User: What is the target, and where does the binder sit on it?

Expert: The target is a bacteriocin immunity protein from Liquorilactobacillus, or possibly one domain of it. The site is a helical surface with neighboring loop residues, and the binder is a helical minibinder of 75 residues. All structures and outcomes discussed here come from computation, and none from measurement.

User: Here are the sequences.

Target: MANLNKAAQTAYKILEQMSQELKEQDTLLQEIITQAQTDLKSRDKAVPLVVQKVHSAISNCLLENSLTLSKKNRELLTELMQVATKNGYKIGRPGSII

Starting binder: MSKAEARKIKEEALERMTSEAIRRYEENPGISAAKIRAEVLRENGWDKFSEADRQWYADMVNWGIVDRKAEAAAQ

Backbone model:
Amino acid sequence: MANLNKAAQTAYKILEQMSQELKEQDTLLQEIITQAQTDLKSRDKAVPLVVQKVHSAISNCLLENSLTLSKKNRELLTELMQVATKNGYKIGRPGSII
Amino acid sequence: MSKAEARKIKEEALERMTSEAIRRYEENPGISAAKIRAEVLRENGWDKFSEADRQWYADMVNWGIVDRKAEAAAQ
Repeated sequence: MANLNKAAQTAYKILEQMSQELKEQDTLLQEIITQAQTDLKSRDKAVPLVVQKVHSAISNCLLENSLTLSKKNRELLTELMQVATKNGYKIGRPGSII
Repeated sequence: MSKAEARKIKEEALERMTSEAIRRYEENPGISAAKIRAEVLRENGWDKFSEADRQWYADMVNWGIVDRKAEAAAQ
């Protein structure tokens, strides 16, 4: 943790909060979050790339499995996307993926 | 035409495609969102859009559907 840059530490903490909000039966969503945290710790992947992949993976998971995201987790995901935006990544505009 | 105008035209096209895909899904939710996205993209010339544009479009369709379902359940 202390060796991660500030953006990665923030993203990691938000992902941890999202995991705590999930129920035990939410195993598919738990796996997406865990993989993202592993990717952040590896330091081989840019934070905006990890965040964008989580955003895409969660949307696919929700639709394919007819799941919903709690209001708190939807808000946390928005905060997570803002980490990418504040670090020069423009998610949410056409042609703005890193 | 300026670069700003060309970008605006492309962005408007992607936004129209997103709205159309969501509309088709809501009319026929038995058809997968992925299949509908692919059909709309093909109809609008998929090769005219970058990988980043196509990913943005896919994400916006998915989240539009997810968010609308959440809003409907809350009513």

How do they meet?

Expert: The binder's third helix lies against target H55, S56, S59, N60, L62, L63 and R74, while its first helix reaches the target loop at R93 and P94. Each trial is compared with the reference, the best design so far, beginning with this one.

User: The first trial is W56F+D59P+W63L. What do those residues touch, and what happens?

Expert: All lie in the third helix. Binder W56 rests on target G92, R93 and P94, and binder D59 hydrogen-bonds to target S56. Binder W63 hydrogen-bonds to target H55 and contacts I58, S59, L62, R74 and L77. The variant underperforms badly in silico, with no reliable placement on the target. Shrinking two tryptophans and putting proline in a helix could each do harm.

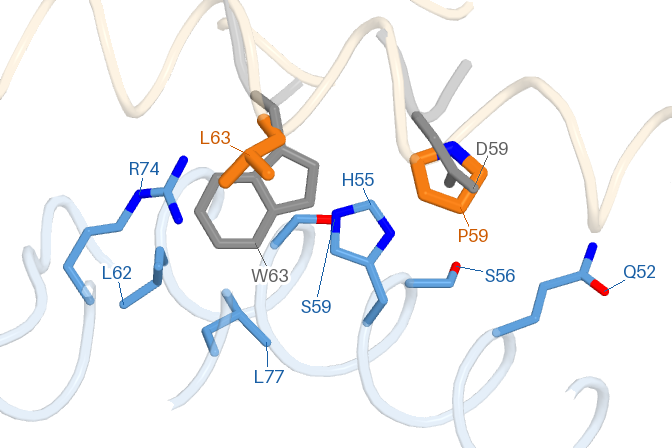
W63L and D59P near target H55, S56, S59 and L62, with old side chains gray, new ones orange and target residues blue. Dashes in these pictures mark polar contacts in a single prediction; only those that persist from model to model count as bonds in the text.

User: What about R7Q+E15Y+V66I?

Expert: In the binder's first helix, R7 sits near the like-charged target R93, and E15 has no stable contact. Binder V66 lies on target L62 and L63. The combination is predicted to improve binding and becomes the reference. I66 also reaches target S59, while Q7 and Y15 make no lasting contact. The binder shifts toward target K90 and G92, and its E11 and L14 lose their loop contacts. Less repulsion and fuller hydrophobic packing are both plausible explanations.

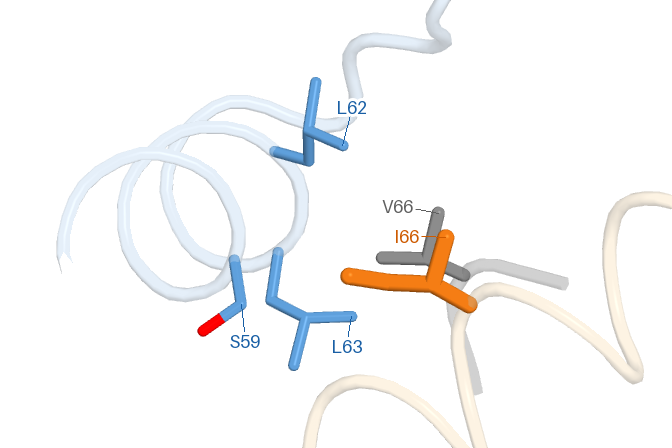
V66I beside target S59, L62 and L63.

User: And N62L+K69A?

Expert: Binder N62 hydrogen-bonds to target S59 and N60 and leans on L63, which binder K69 only grazes. This pair is computed to be strongly unfavorable, and no dependable complex emerges. Leucine cannot form asparagine's side-chain hydrogen bonds, which may be the cause, though the mutations are not separated here.

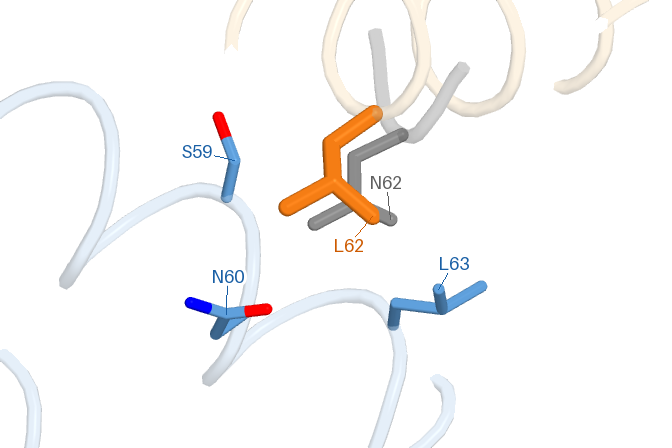
N62L beside target S59, N60 and L63.

User: What does Y57F do?

Expert: Binder Y57, in the third helix, has no regular contact with the target. Removing its hydroxyl is predicted to be beneficial, so F57 joins the reference. It makes no contact either, but the binder moves: the packing on target K90 and G92 gives way, binder E11 regains its salt bridge to target R93 and its contact with P94, and binder Q7 hydrogen-bonds to that proline's backbone. The effect seems indirect, perhaps through packing within the binder.

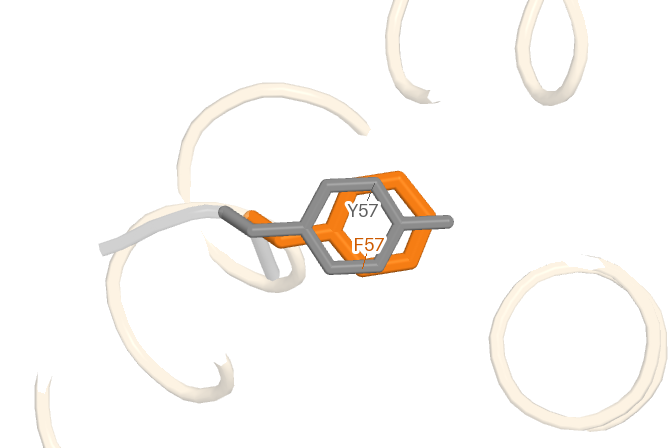
Y57F, with no target residue close enough to draw.

User: How does D67E fare?

Expert: Binder D67 forms a salt bridge with target R74. Lengthening it by one carbon is predicted to impair binding severely. E67 loses the bridge, and binder W63 also loses contact with that arginine. Since the charge is unchanged, the side chain's reach appears to matter.

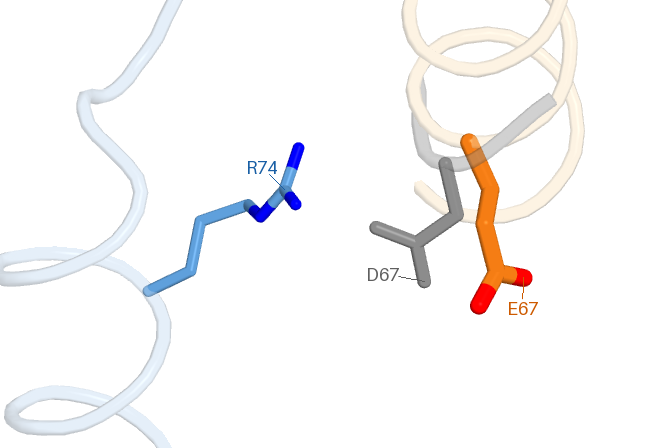
D67E beside target R74.

User: What happens with W46D+A52D+N62Y?

Expert: Binder W46, in a loop, and A52, in the third helix, have no persistent target contacts, while N62 bonds to target S59 and N60. The set is predicted to be highly deleterious, leaving the binder's position uncertain. A bulky tyrosine may not fit where asparagine does, although the two new charges could contribute.

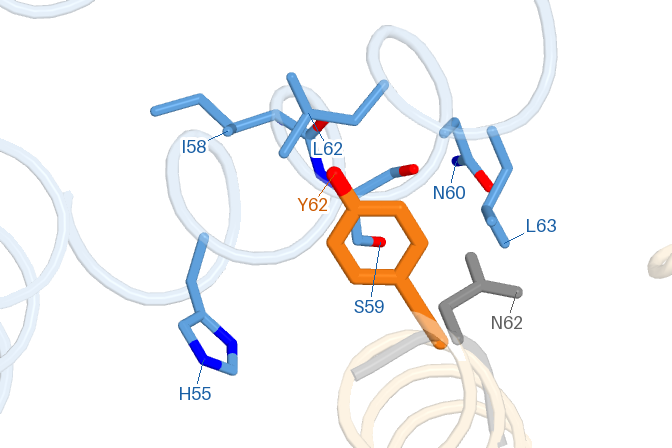
N62Y, laid onto the reference's pose, near target S59, N60, L62 and L63.

User: And W46E by itself?

Expert: That replaces the binder's loop tryptophan, which forms no steady contact. The mutation is predicted to be neutral, and the reference stays. E46 does not engage the target either, so the interface seems not to need a large aromatic there.

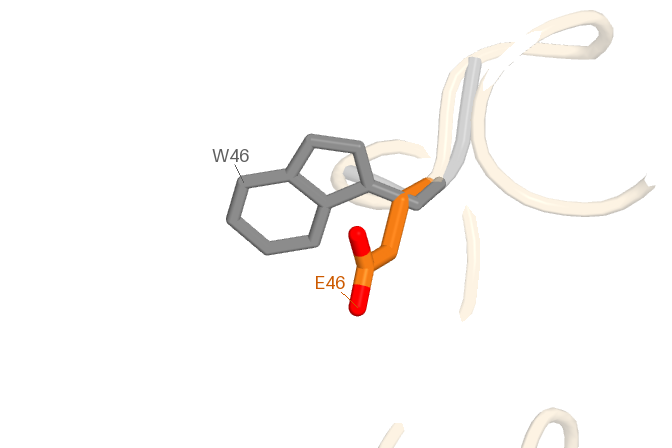
W46E, with no target residue within drawing distance.

User: What about Y15R+N62S+K69P?

Expert: Binder Y15 brushes target G92, N62 holds target S59 and N60, and K69 brushes target L63. In silico, this variant underperforms by a wide margin. R15 and P69 have no stable contacts, and S62 only skims the asparagine's partners. Serine may be too short to keep those hydrogen bonds, and proline may also distort the helix.

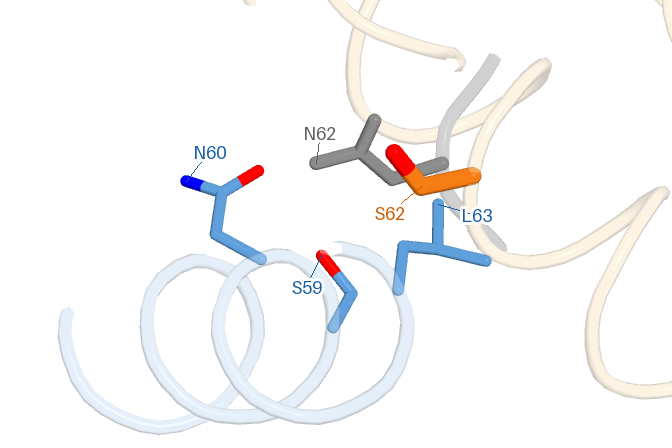
S62 replacing N62 near target S59, N60 and L63.

User: How about A52S+I66A+D67N?

Expert: Binder A52 makes no steady contact, I66 covers target S59, L62 and L63, and D67 pairs with target R74. Together the mutations are predicted to diminish binding sharply, and the complex cannot be placed with confidence. Alanine removes hydrophobic bulk and asparagine removes the salt bridge's negative charge, so either could be responsible.

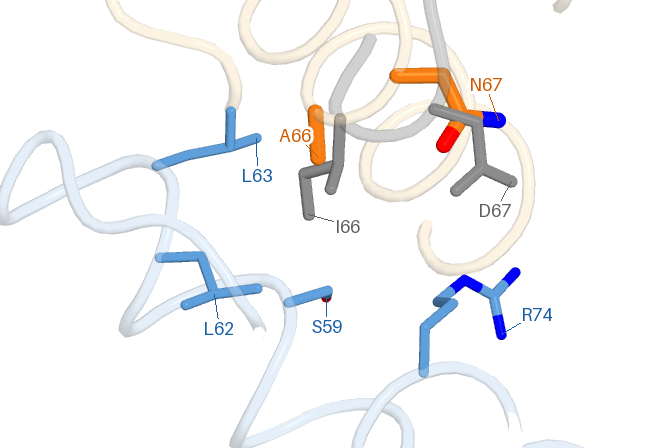
I66A and D67N, laid onto the reference's pose, near target S59, L62, L63 and R74.

User: What comes of W46E+K48L?

Expert: Both are binder loop residues without lasting target contacts. The pair performs about as well as the reference in silico and is not kept. Neither new side chain engages the target. Binder Q7 loses its hydrogen bond to target P94, which suggests that bond is dispensable.

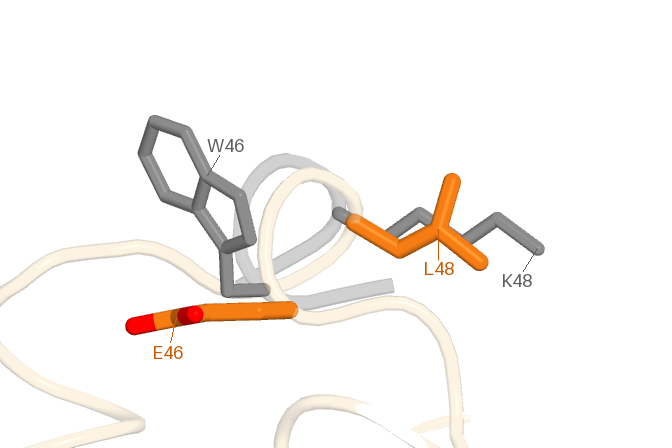
W46E and K48L, with no target residue near enough to show.

User: And K48L alone?

Expert: This time the binder keeps W46 and changes only the noncontacting lysine. The mutation is computed to be unfavorable. L48 still has no target contact, but the binder shifts. Its Q7 and E11 lose their hold on the target's R93 and P94 loop, while its D59 and M60 settle on target G92. The contacts do not explain why K48L is tolerated only alongside W46E.

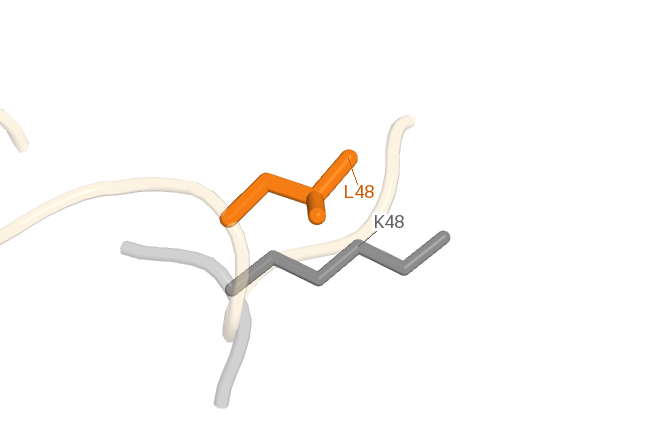
K48L, with no target residue close enough to draw.

User: What does Y15R+D59T+I66M give?

Expert: Binder Y15 lightly touches target G92, D59 bonds to target S56, and I66 sits on target S59, L62 and L63. A large loss of binding is predicted for this deleterious set. T59 keeps the hydrogen bond and adds contact with target H55, but M66 loses target L63, and R15 grazes target G92, R93 and P94. Poorer leucine coverage or repulsion between the arginines might explain it.

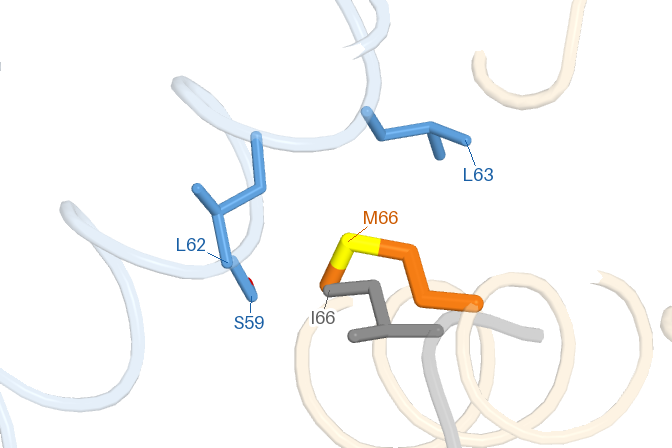
I66M beside target S59, L62 and L63.

User: What about A52D+K69A?

Expert: In the binder's third helix, A52 has no regular contact and K69 just reaches target L63. This variant outperforms the reference in silico and replaces it. Neither new residue makes a steady contact, so the reason is unclear. Both make the binder more negative, which might suit the basic residues around the site. Their success together also points more suspicion at the N62 mutations that accompanied each earlier.

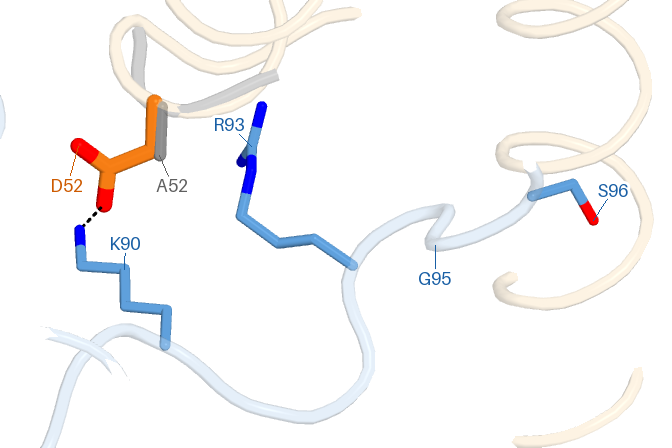
A52D with target K90, R93, G95 and S96.

User: How does A33F do?

Expert: Binder A33, in the second helix, has only slight contact with target L63. Phenylalanine there is predicted to impair binding greatly. F33 does pack against that leucine, but binder W56 loses contact with target R93. The ring may push the binder out of its preferred seating, so an added contact need not help.

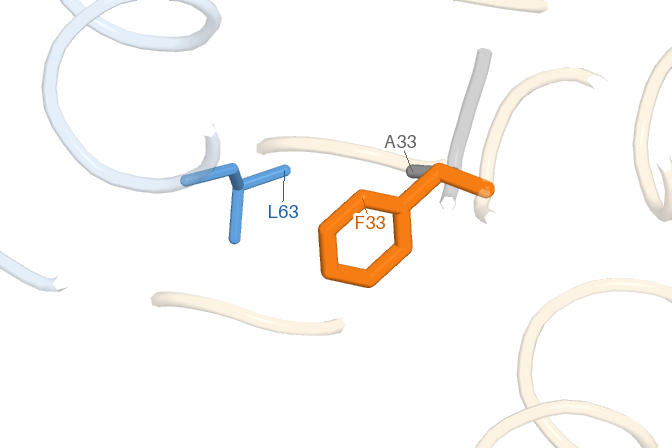
A33F beside target L63.

User: And R37I?

Expert: Binder R37, also in the second helix, just brushes target N60. The mutation is computed to be very unfavorable. I37 has no stable target contact, and binder Q55 loses its hydrogen bond to target S56. The long, charged arginine may support this polar edge in a way its light contact does not reveal.

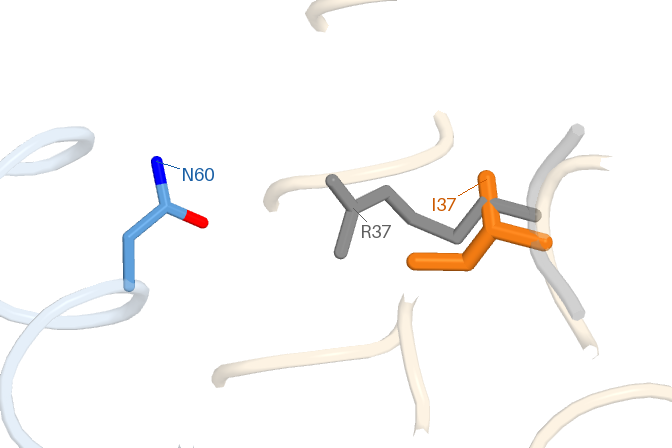
R37I near target N60.

User: What happens with R37Y+D59H?

Expert: Binder R37 grazes target N60, and binder D59 hydrogen-bonds to target S56. The variant underperforms heavily in silico, with no trustworthy binding position. Losing the arginine may be enough, as with R37I, though histidine could also fit poorly against the serine.

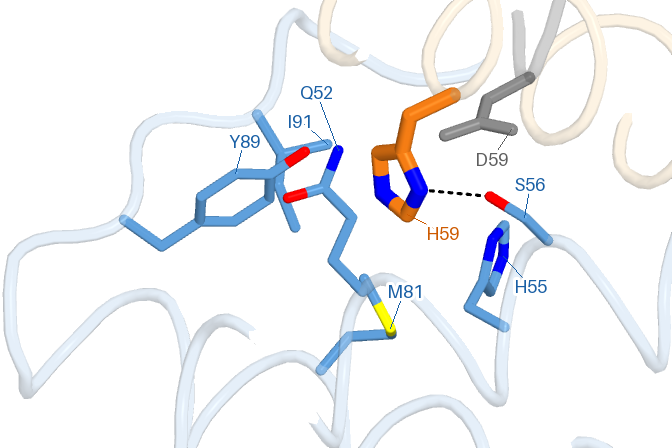
D59H among target Q52, H55, S56, M81, Y89 and I91.

User: Which design is best overall?

Expert: The one carrying R7Q+E15Y+A52D+Y57F+V66I+K69A. It far outperforms the starting binder in silico, and its interface is predicted with confidence.

Final binder: MSKAEAQKIKEEALYRMTSEAIRRYEENPGISAAKIRAEVLRENGWDKFSEDDRQWFADMVNWGIIDRAAEAAAQ

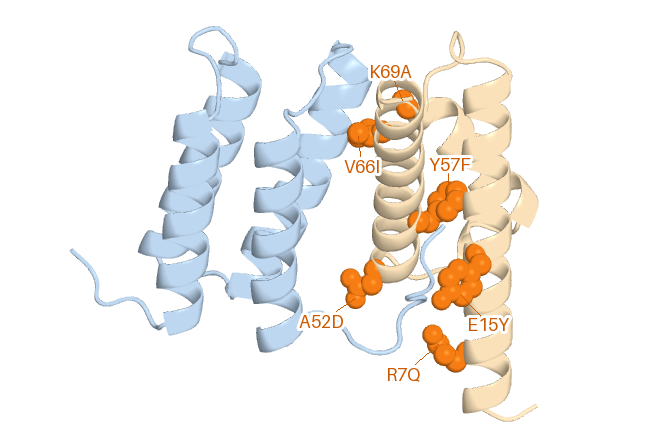
The final complex, with the target pale blue, the binder pale orange and side chains that differ from the start as orange spheres.

User: So what does this target want from a binder?

Expert: The predictions favor a helix that combines hydrophobic packing with well-placed polar groups. Binder W63 supplies a large aromatic that bonds to target H55 and spans I58, S59, L62, R74 and L77. Branched hydrophobics at binder 65 and 66 cover target L63, with I66 also reaching L62. Binder Q55 and D59 offer hydrogen bonds to target S56, and binder N62 offers an amide to target S59 and N60. Target R74 is better served by aspartate than glutamate at binder 67. At the loop, binder W56 lies on target R93 and P94, and binder E11, L14 and Y15 pack around that proline.

The predictions disfavor lengthening binder D67, adding bulk at A33 and replacing R37, each seen in a single mutation. With less certainty, because other mutations came along, they also disfavor replacing N62 or D59, shrinking W56, W63 or I66, putting proline in the third helix and placing arginine near target R93. Binder positions without target contacts, such as 48 and 57, still deserve attention, because they can change how the whole binder is predicted to sit.